The surface this binder covers is mostly one face of a helix in the antitoxin VbhA domain-containing protein. Glycines and alanines make up the middle of that face, with aspartates, lysines and larger hydrophobic side chains around them. The binder is a helical minibinder of 81 residues.

Target sequence: MLGAKMNITMLRRAVRLRIDAILEQANEDDRLYEKGVADGYIAALVDFKGLSAIEGVSMTEDAKQAYLKQ

Starting binder sequence: KSKELALRFFEELLKKNGISPEVIKEVMAEFERKVDEIITDIKRRAPDMGEEEEDELIDRVIVLYGEVFGKAYYLYKRLNQ

Folding the sequences together gives this model.
């Protein structure tokens, strides 16, 4: 089977799921780890999958706000 | 080729986030080791690593970014408290 590249719509959805995972964590350590995972994933999409730098910053801010929410 | 870019980009990511040189050294060693494991696995199937193999490497490196950066960020916050 030929390999399929993920399109940007799939990649943006994957980022949203990672950001949502931050909100699901009950303790501070798990929230911090999940924020780092989201930030790393966003950076990789900017580096390798054509996500714009501006959109990357926006998504990283979304992850920060999710982390700060109580 | 993709490995070298991934190492450079990932190290820049760590520096941009203020992670200390000592943590960067350990995290980069773990990241490189895991990238090498992926490359070894891919080369077992296709030693010449054509375009499809490079795409697979990149996709797996994206997963590593999240895993390794999440761990590094946690360690960074702990050490700076």
């Amino acid at each position: 089977m030929l390999g399929a590249k993920m399109n940007i719509t799939m990649l943006r959805r994957a980022v949203r799921l990672r950001i949502d995972a931050i909100l699901e964590q009950a303790n501070e350590d798990d929230r911090l780890y999940e924020k780092g995972v989201a930030d790393g994933y966003i950076a990789a999409l900017v580096d390798f999958k054509g996500l714009s730098a501006i959109e990357g910053v926006s998504m990283t801010e979304d992850a920060k706000q999710a982390y700060l929410k109580q | 080729k993709s490995k070298e870019l991934a190492l450079r980009f990932f190290e820049e990511l760590l520096k941009k986030n203020g992670i200390s040189p000592e943590v960067i050294k350990e995290v980069m060693a773990e990241f490189e080791r895991k990238v090498d494991e992926i490359i070894t696995d891919i080369k077992r199937r296709a030693p010449d690593m054509g375009e499809e193999e490079e795409d697979e490497l990149i996709d797996r490196v994206i997963v590593l970014y999240g895993e390794v950066f999440g761990k590094a960020y946690y360690l960074y916050k702990r050490l700076n408290q």

All structures and outcomes here are computed, with each verdict coming from a modelled interface and none from an experiment.

The starting binder lays its third helix along this face, from Asp55 and Asp59, which pair with target lysines, to Tyr74 and Arg78 beside target Asp29. Its first helix adds Phe9 and Leu13. Each mutant is made from the best design so far and compared with it.

The first mutant, p.Leu79Ala, leaves predicted affinity about where it was. Position 79 lies near the end of the binder's third helix, and neither leucine nor alanine keeps up a contact with the target, so there is apparently little to lose by trimming it. The starting design stays.

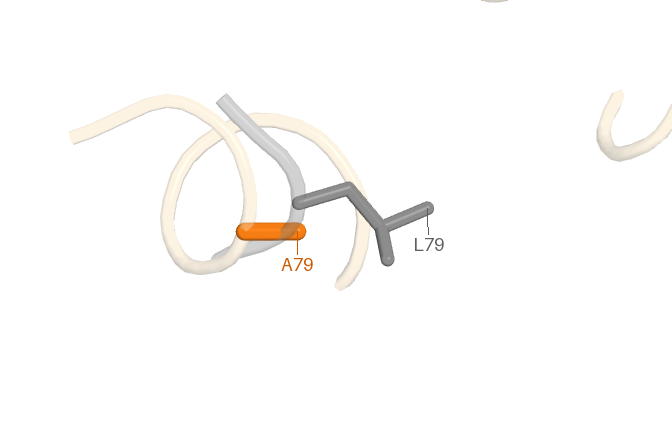
Close-up of p.Leu79Ala, with the old side chain gray and the new one orange; target residues, blue in close-ups, are too distant to be drawn here. The close-ups each come from a single predicted structure, whose polar contacts are dashed; only those that persist from model to model count as bonds in the text.

The pair p.Glu52Ala + p.Ile58Tyr is predicted to impair binding. Binder position 52 has no lasting target contact in either form, while Tyr58 rests against target Phe48 as isoleucine did. Nearby, binder Ile62 loses its packing with target Leu45, and binder Tyr65 with target Asp47, although binder Asp55 gains some with target Lys5. The larger ring may unsettle its neighbours, but the effects of the two edits cannot be separated.

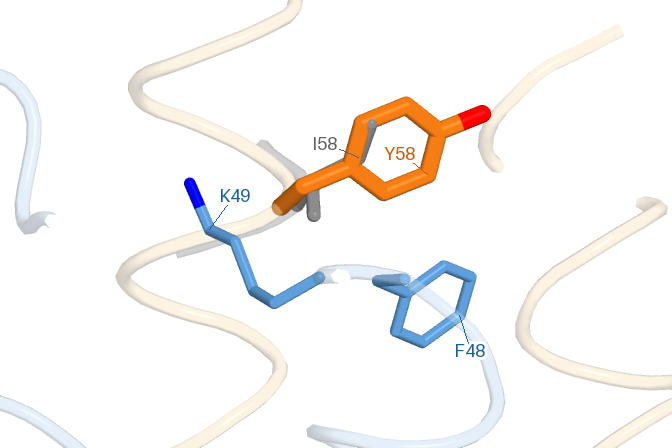
The p.Ile58Tyr edit beside target Phe48 and Lys49.

With p.Tyr65Lys, predicted affinity is far lower. Binder Tyr65 sits in the heart of the interface, covering target Gly40, Ala43, Ala44, Asp47 and Phe48 and hydrogen bonding to Asp47. The lysine mutant cannot be placed reliably on the target. A positive charge might seem a good partner for that aspartate, but a thin, flexible chain probably cannot replace a broad ring lying over small residues.

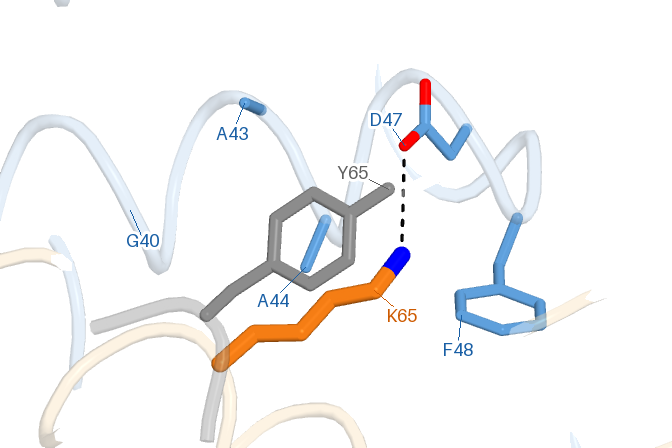
The p.Tyr65Lys edit with target Gly40, Ala43, Ala44, Asp47 and Phe48.

One helical turn along, p.Phe69Leu is favored by the calculation. Leucine covers the same target residues as phenylalanine, Gly36, Asp39 and Gly40, and the differences appear next door. Binder Tyr73 moves its hydrogen bond from target Lys35 to Asp39, which it now also lies against, and binder Lys77 takes over from Arg78 in the salt bridge to target Asp29. The smaller hydrophobic side chain may let this stretch of helix settle more comfortably. This becomes the best design so far.

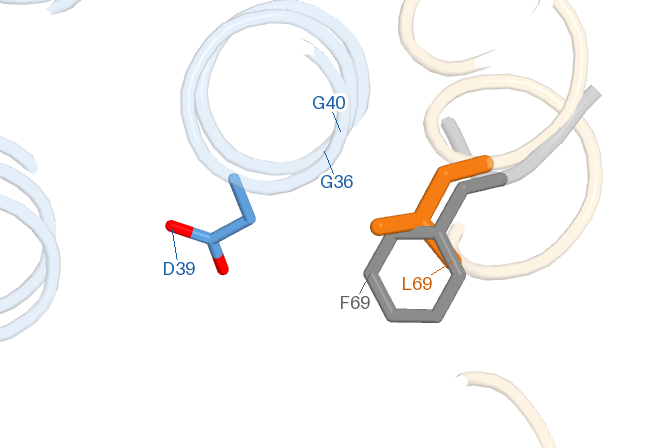
The p.Phe69Leu edit opposite target Gly36, Asp39 and Gly40.

Combining p.Asp59Gly + p.Leu69Gln is predicted to impair binding severely. Binder Asp59 had a salt bridge to target Lys49, whereas glycine only grazes target Met6. Gln69 stays over target Gly36 and Gly40 but leaves Asp39. Binder Phe9 also parts from target Phe48, and binder Ile62 from target Lys49. A lost charge pair, a helix loosened by glycine and a polar amide in a tight spot could all contribute.

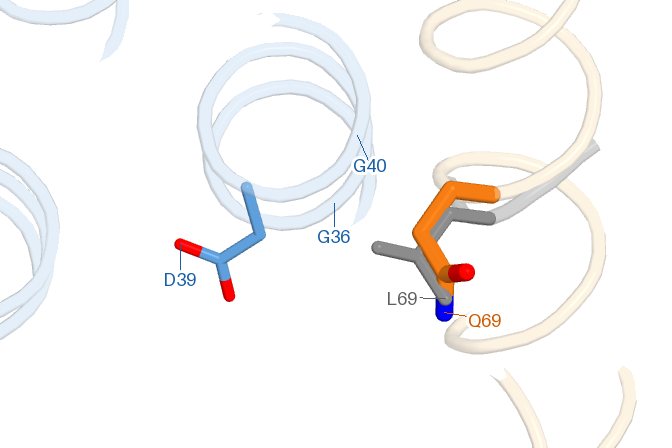
The p.Leu69Gln edit with target Gly36, Asp39 and Gly40.

Predicted affinity is higher with p.Tyr74Ile. Tyrosine at this position, late in the third helix, was packing only against target Asp29. Isoleucine keeps that contact and adds target Leu32 and Tyr33, which suggests that a compact, branched side chain fits this hydrophobic patch better than a long ring. Ile74 is carried forward alongside Leu69.

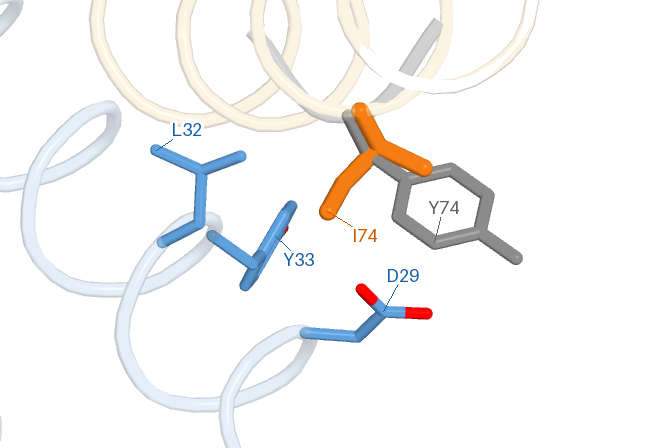
The p.Tyr74Ile edit beside target Asp29, Leu32 and Tyr33.

On the binder's first helix, p.Phe9Asn makes no clear difference to the calculation. Phenylalanine touched target Asp47 and Phe48, and asparagine keeps only Asp47. Binder Leu5 now meets Phe48, perhaps making up for the missing ring. The edit is not kept.

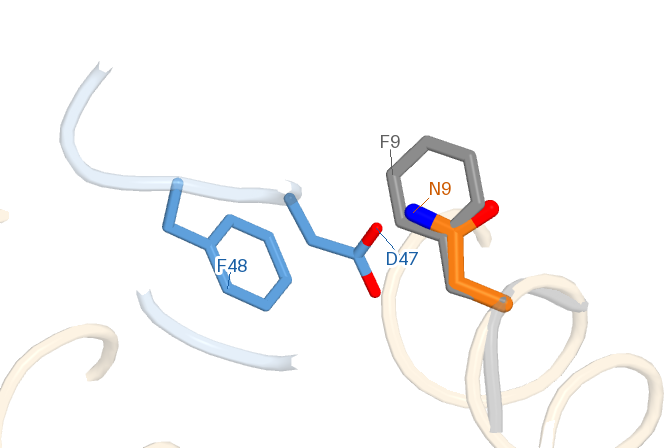
The p.Phe9Asn edit near target Asp47 and Phe48.

The mutant p.Phe9Lys + p.Val61Tyr is predicted to bind about as well as the best design so far. Lys9 holds on to target Asp47, without forming a salt bridge, and gives up Phe48. Tyr61 leans on that phenylalanine, which valine only brushed. Binder Ile62 picks up target Tyr41, while binder Asp55 loses its packing with target Lys5. Gains and losses may cancel, and neither edit is retained.

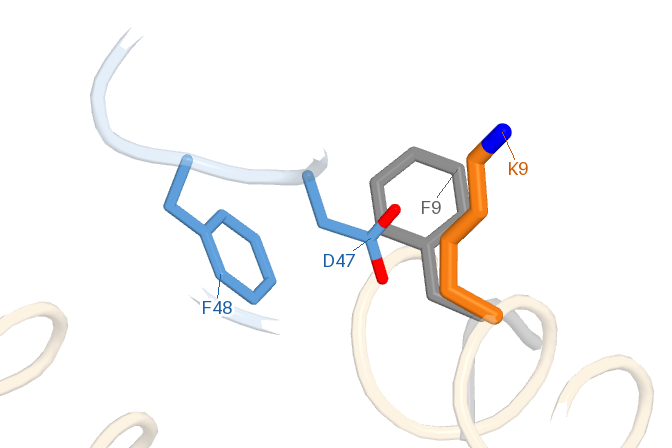
The p.Phe9Lys edit near target Asp47 and Phe48.

Back on the third helix, p.Gly70Phe is strongly disfavored by the calculation. Binder Gly70 makes only glancing contact with target Tyr33, Gly36 and Val37, which could be read as room to fill. With phenylalanine, however, no dependable bound arrangement emerges. The likely reason is that the helices pass so closely here that a ring would push them apart.

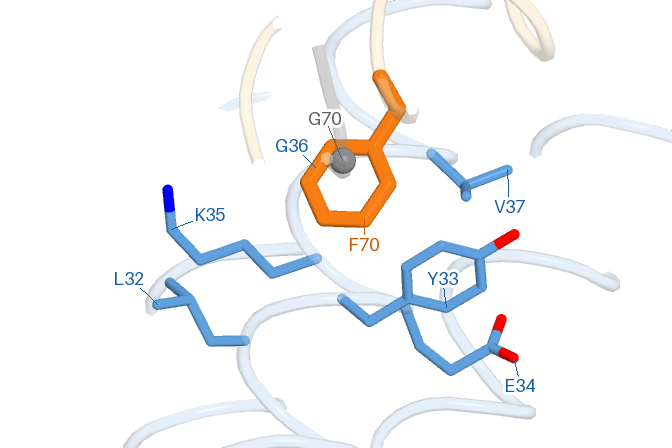
The p.Gly70Phe edit with the target stretch from Leu32 to Val37.

For p.Leu13Ile + p.Tyr73Trp, predicted affinity is much lower. Ile13 touches target Ala43 just as leucine did. Binder Tyr73 had spread across target Leu32, Lys35, Gly36 and Asp39, with a hydrogen bond to Asp39, and tryptophan retains only Leu32. The contacts point toward position 73, where a larger ring seems no substitute for the phenol, though the edit at 13 may share the cost.

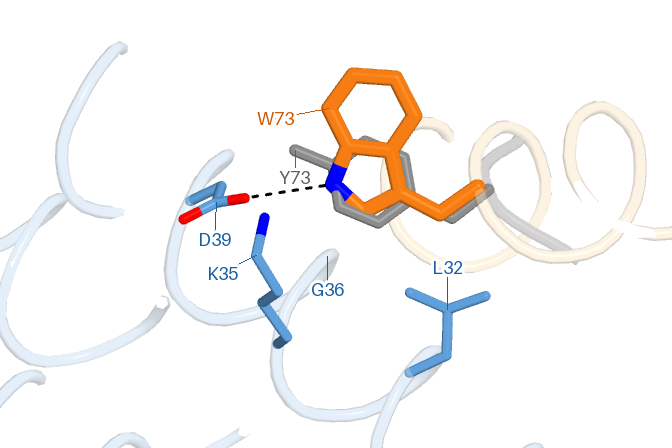
The p.Tyr73Trp edit with target Leu32, Lys35, Gly36 and Asp39.

The combination p.Asp55Ile + p.Tyr73Gln is predicted to impair binding. Isoleucine removes the salt bridge from binder position 55 to target Lys5. Glutamine can donate hydrogen bonds, yet here it touches only target Leu32 and misses Asp39. New contacts from binder Ile62 to target Tyr41 and Phe48, and a salt bridge from binder Arg78 to target Asp29, do not compensate. Either edit or both could be responsible.

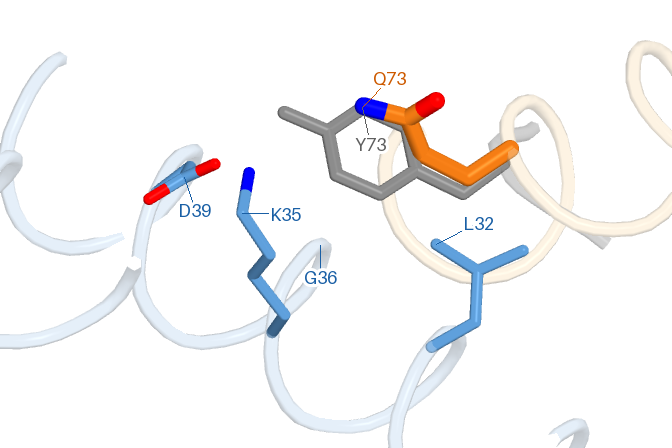
The p.Tyr73Gln edit with target Leu32, Lys35, Gly36 and Asp39.

The single edit p.Leu69Glu is disfavored by the calculation. Like glutamine earlier, glutamate remains over target Gly36 and Gly40 but loses leucine's contact with Asp39. Burying a carboxylate against glycines is probably costly, and the target aspartate would be expected to repel it.

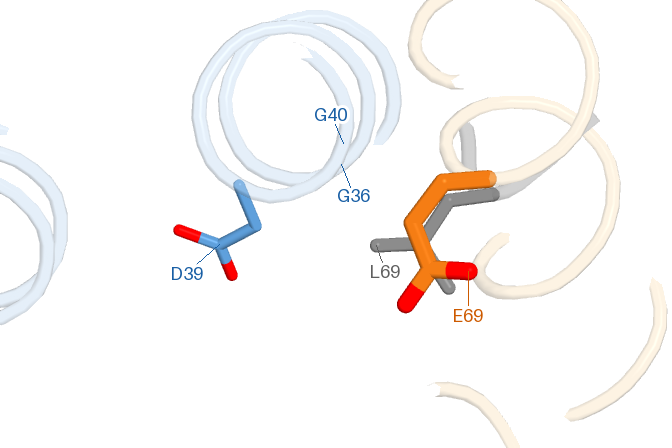
The p.Leu69Glu edit opposite target Gly36, Asp39 and Gly40.

With p.Leu13Ile + p.Gly66Asp, predicted affinity drops sharply. Binder Leu13 had rested on target Ala43, and binder Gly66 lay lightly against target Gly36, Val37, Gly40 and Tyr41. The mutant has no trustworthy placement, so its contacts cannot be read. Forcing a charged side chain into that narrow gap is the plausible cause, but p.Leu13Ile has not been tested alone and cannot be cleared.

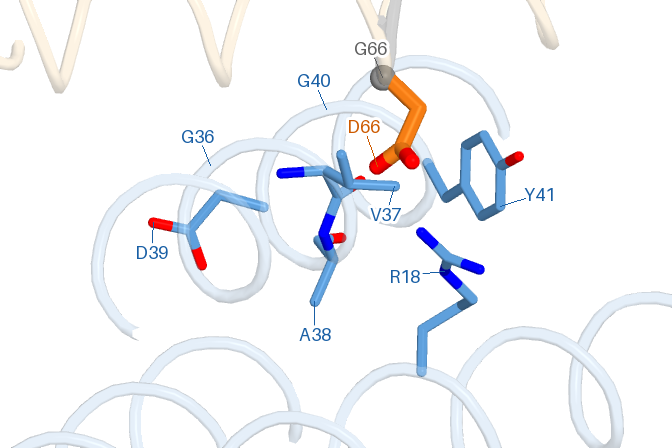
The p.Gly66Asp edit, with the mutant laid onto the earlier design's pose, near target Arg18 and Gly36 through Tyr41.

The edit p.Phe9Leu is neutral in the calculation. Leucine reaches both target Asp47 and Phe48, as phenylalanine does. Together with the asparagine and lysine mutants, this suggests that binder position 9 touches the target without needing any particular chemistry. Phe9 stays.

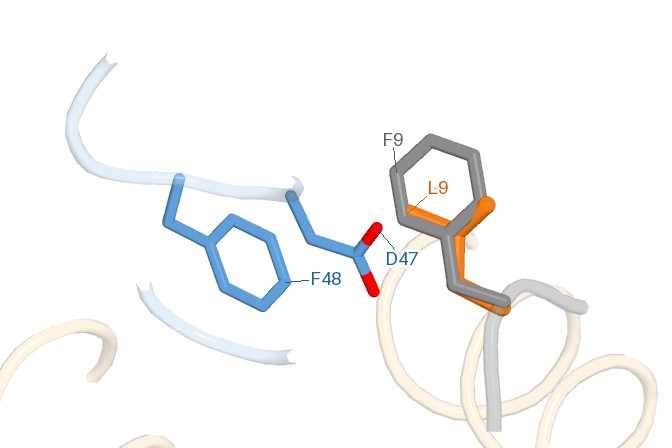
The p.Phe9Leu edit near target Asp47 and Phe48.

Next, p.Ile74His is predicted to impair binding. Histidine keeps target Asp29 but lets go of Leu32 and Tyr33, much like the original tyrosine, which supports a preference for an aliphatic side chain over a polar ring. Far along the helix, binder Asp55 also loses its packing and salt bridge with target Lys5, for no evident local reason.

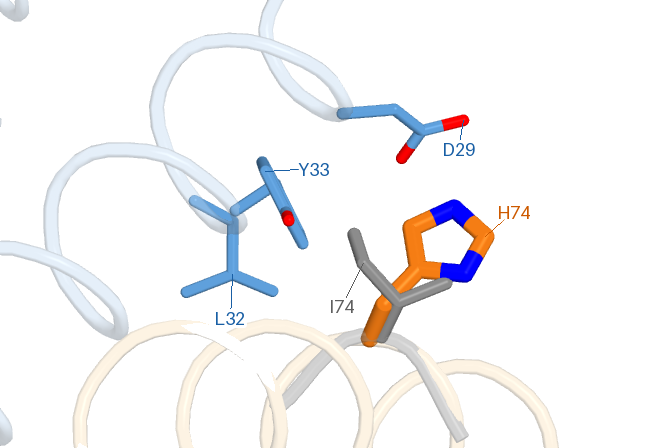
The p.Ile74His edit beside target Asp29, Leu32 and Tyr33.

At the neighbouring position, p.Tyr73Ile lowers predicted affinity. Isoleucine contacts only target Leu32, leaving Lys35, Gly36 and Asp39, and it has no hydroxyl for the hydrogen bond. Binder Arg78 regains its salt bridge to target Asp29, but that is not enough. This mutant isolates position 73, and implies that tyrosine's reach and polar tip supply something hydrophobicity alone does not.

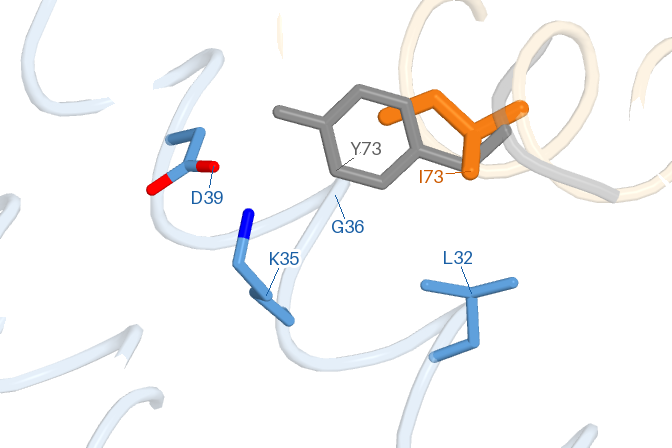
The p.Tyr73Ile edit with target Leu32, Lys35, Gly36 and Asp39.

The pair p.Lys1Phe + p.Val63Glu is predicted to improve binding. At the binder's N-terminus, lysine had no stable partner, while phenylalanine lies against target Phe48. In the third helix, Val63 only skimmed target Tyr41, and glutamate forms a salt bridge with target Arg18. Binder Val61 and Ile62 close in on target Phe48 as binder Phe9 leaves it, and Ile62 also gains target Tyr41. Both the hydrophobic cover and the charge pair are credible contributors, with their shares unknown. Both edits join the best design so far.

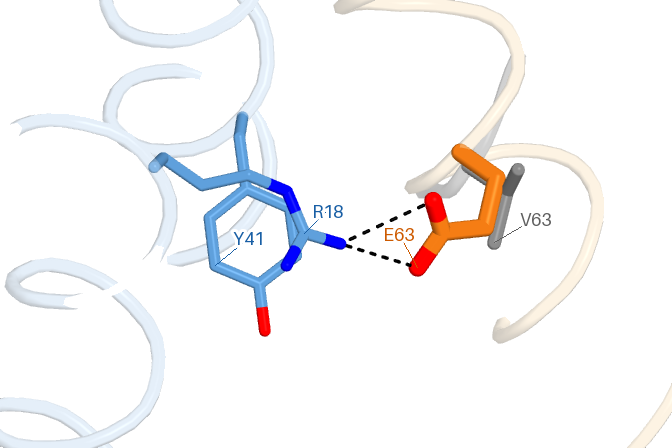
The p.Val63Glu edit with target Arg18 and Tyr41.

After p.Glu67Ser, predicted affinity is essentially unchanged. Binder Glu67 scarcely reaches target Tyr33, and serine is only in marginal contact with Tyr33 and Val37. Neither side chain seems to contribute much, and the edit is not carried forward.

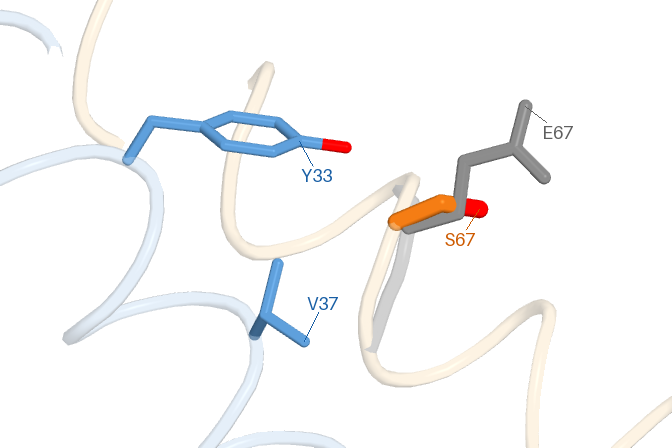
The p.Glu67Ser edit near target Tyr33 and Val37.

The mutant p.Phe9Leu + p.Glu12Lys is neither favored nor disfavored by the calculation. Leu9 preserves phenylalanine's contact with target Asp47. Binder position 12, also on the first helix, has no persistent target contact with either charge, which probably explains why the reversal is tolerated. Neither edit is kept.

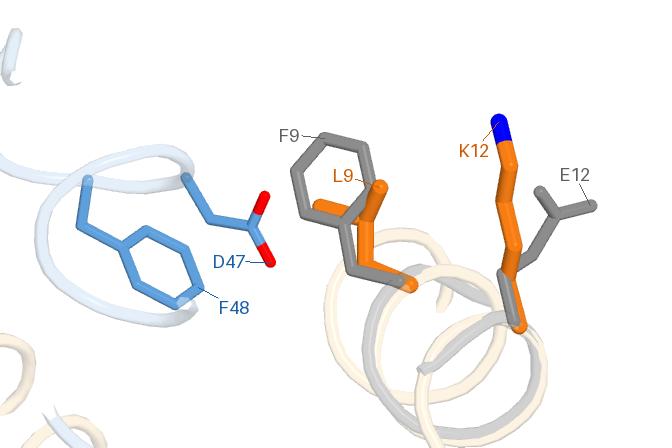
The p.Phe9Leu + p.Glu12Lys edits with target Asp47 and Phe48.

The best design overall carries p.Lys1Phe + p.Val63Glu + p.Phe69Leu + p.Tyr74Ile. Its predicted affinity is far higher than that of the starting binder, and its interface is modelled with confidence.

Final binder sequence: FSKELALRFFEELLKKNGISPEVIKEVMAEFERKVDEIITDIKRRAPDMGEEEEDELIDRVIELYGEVLGKAYILYKRLNQ

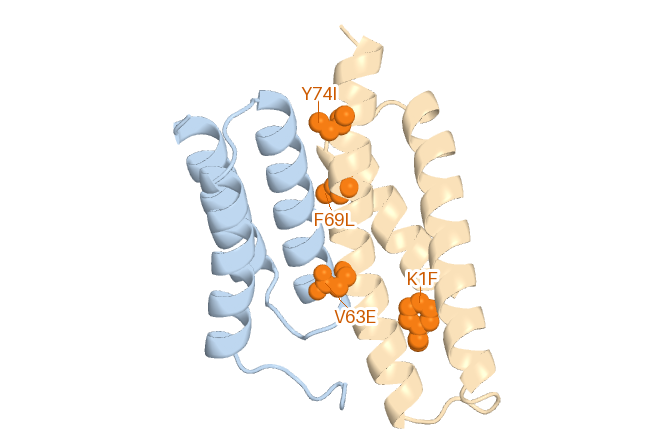
The whole final complex, with the target pale blue, the binder pale orange and the side chains that differ from the start as orange spheres.

For this target, the predictions favor a binder helix that lies close against the glycine-rich face, with tyrosines at binder positions 65 and 73 covering the surface and hydrogen bonding to target Asp47 and Asp39, respectively. They favor medium-sized aliphatic residues beside those rings: leucine at 69 over target Gly36 and Gly40, and isoleucine at 74 against target Leu32 and Tyr33. Binder positions 66 and 70 appear best left as glycine, although only one replacement was tried at each, and that at 66 came with another edit.

Toward the other end of the site, the favored design surrounds target Phe48 with binder Phe1, Ile58, Val61 and Ile62. It also matches charges around the rim, setting binder Glu63 against target Arg18, binder Asp59 against target Lys49, and binder Lys77 and Arg78 against target Asp29, though none of these was tested in isolation. Binder positions 9, 12, 67 and 79 tolerate the substitutions tried. The calculations argue against bulk or charge where the helices pass closest, polar side chains at 69 or 74, and giving up the tyrosine at either 65 or 73.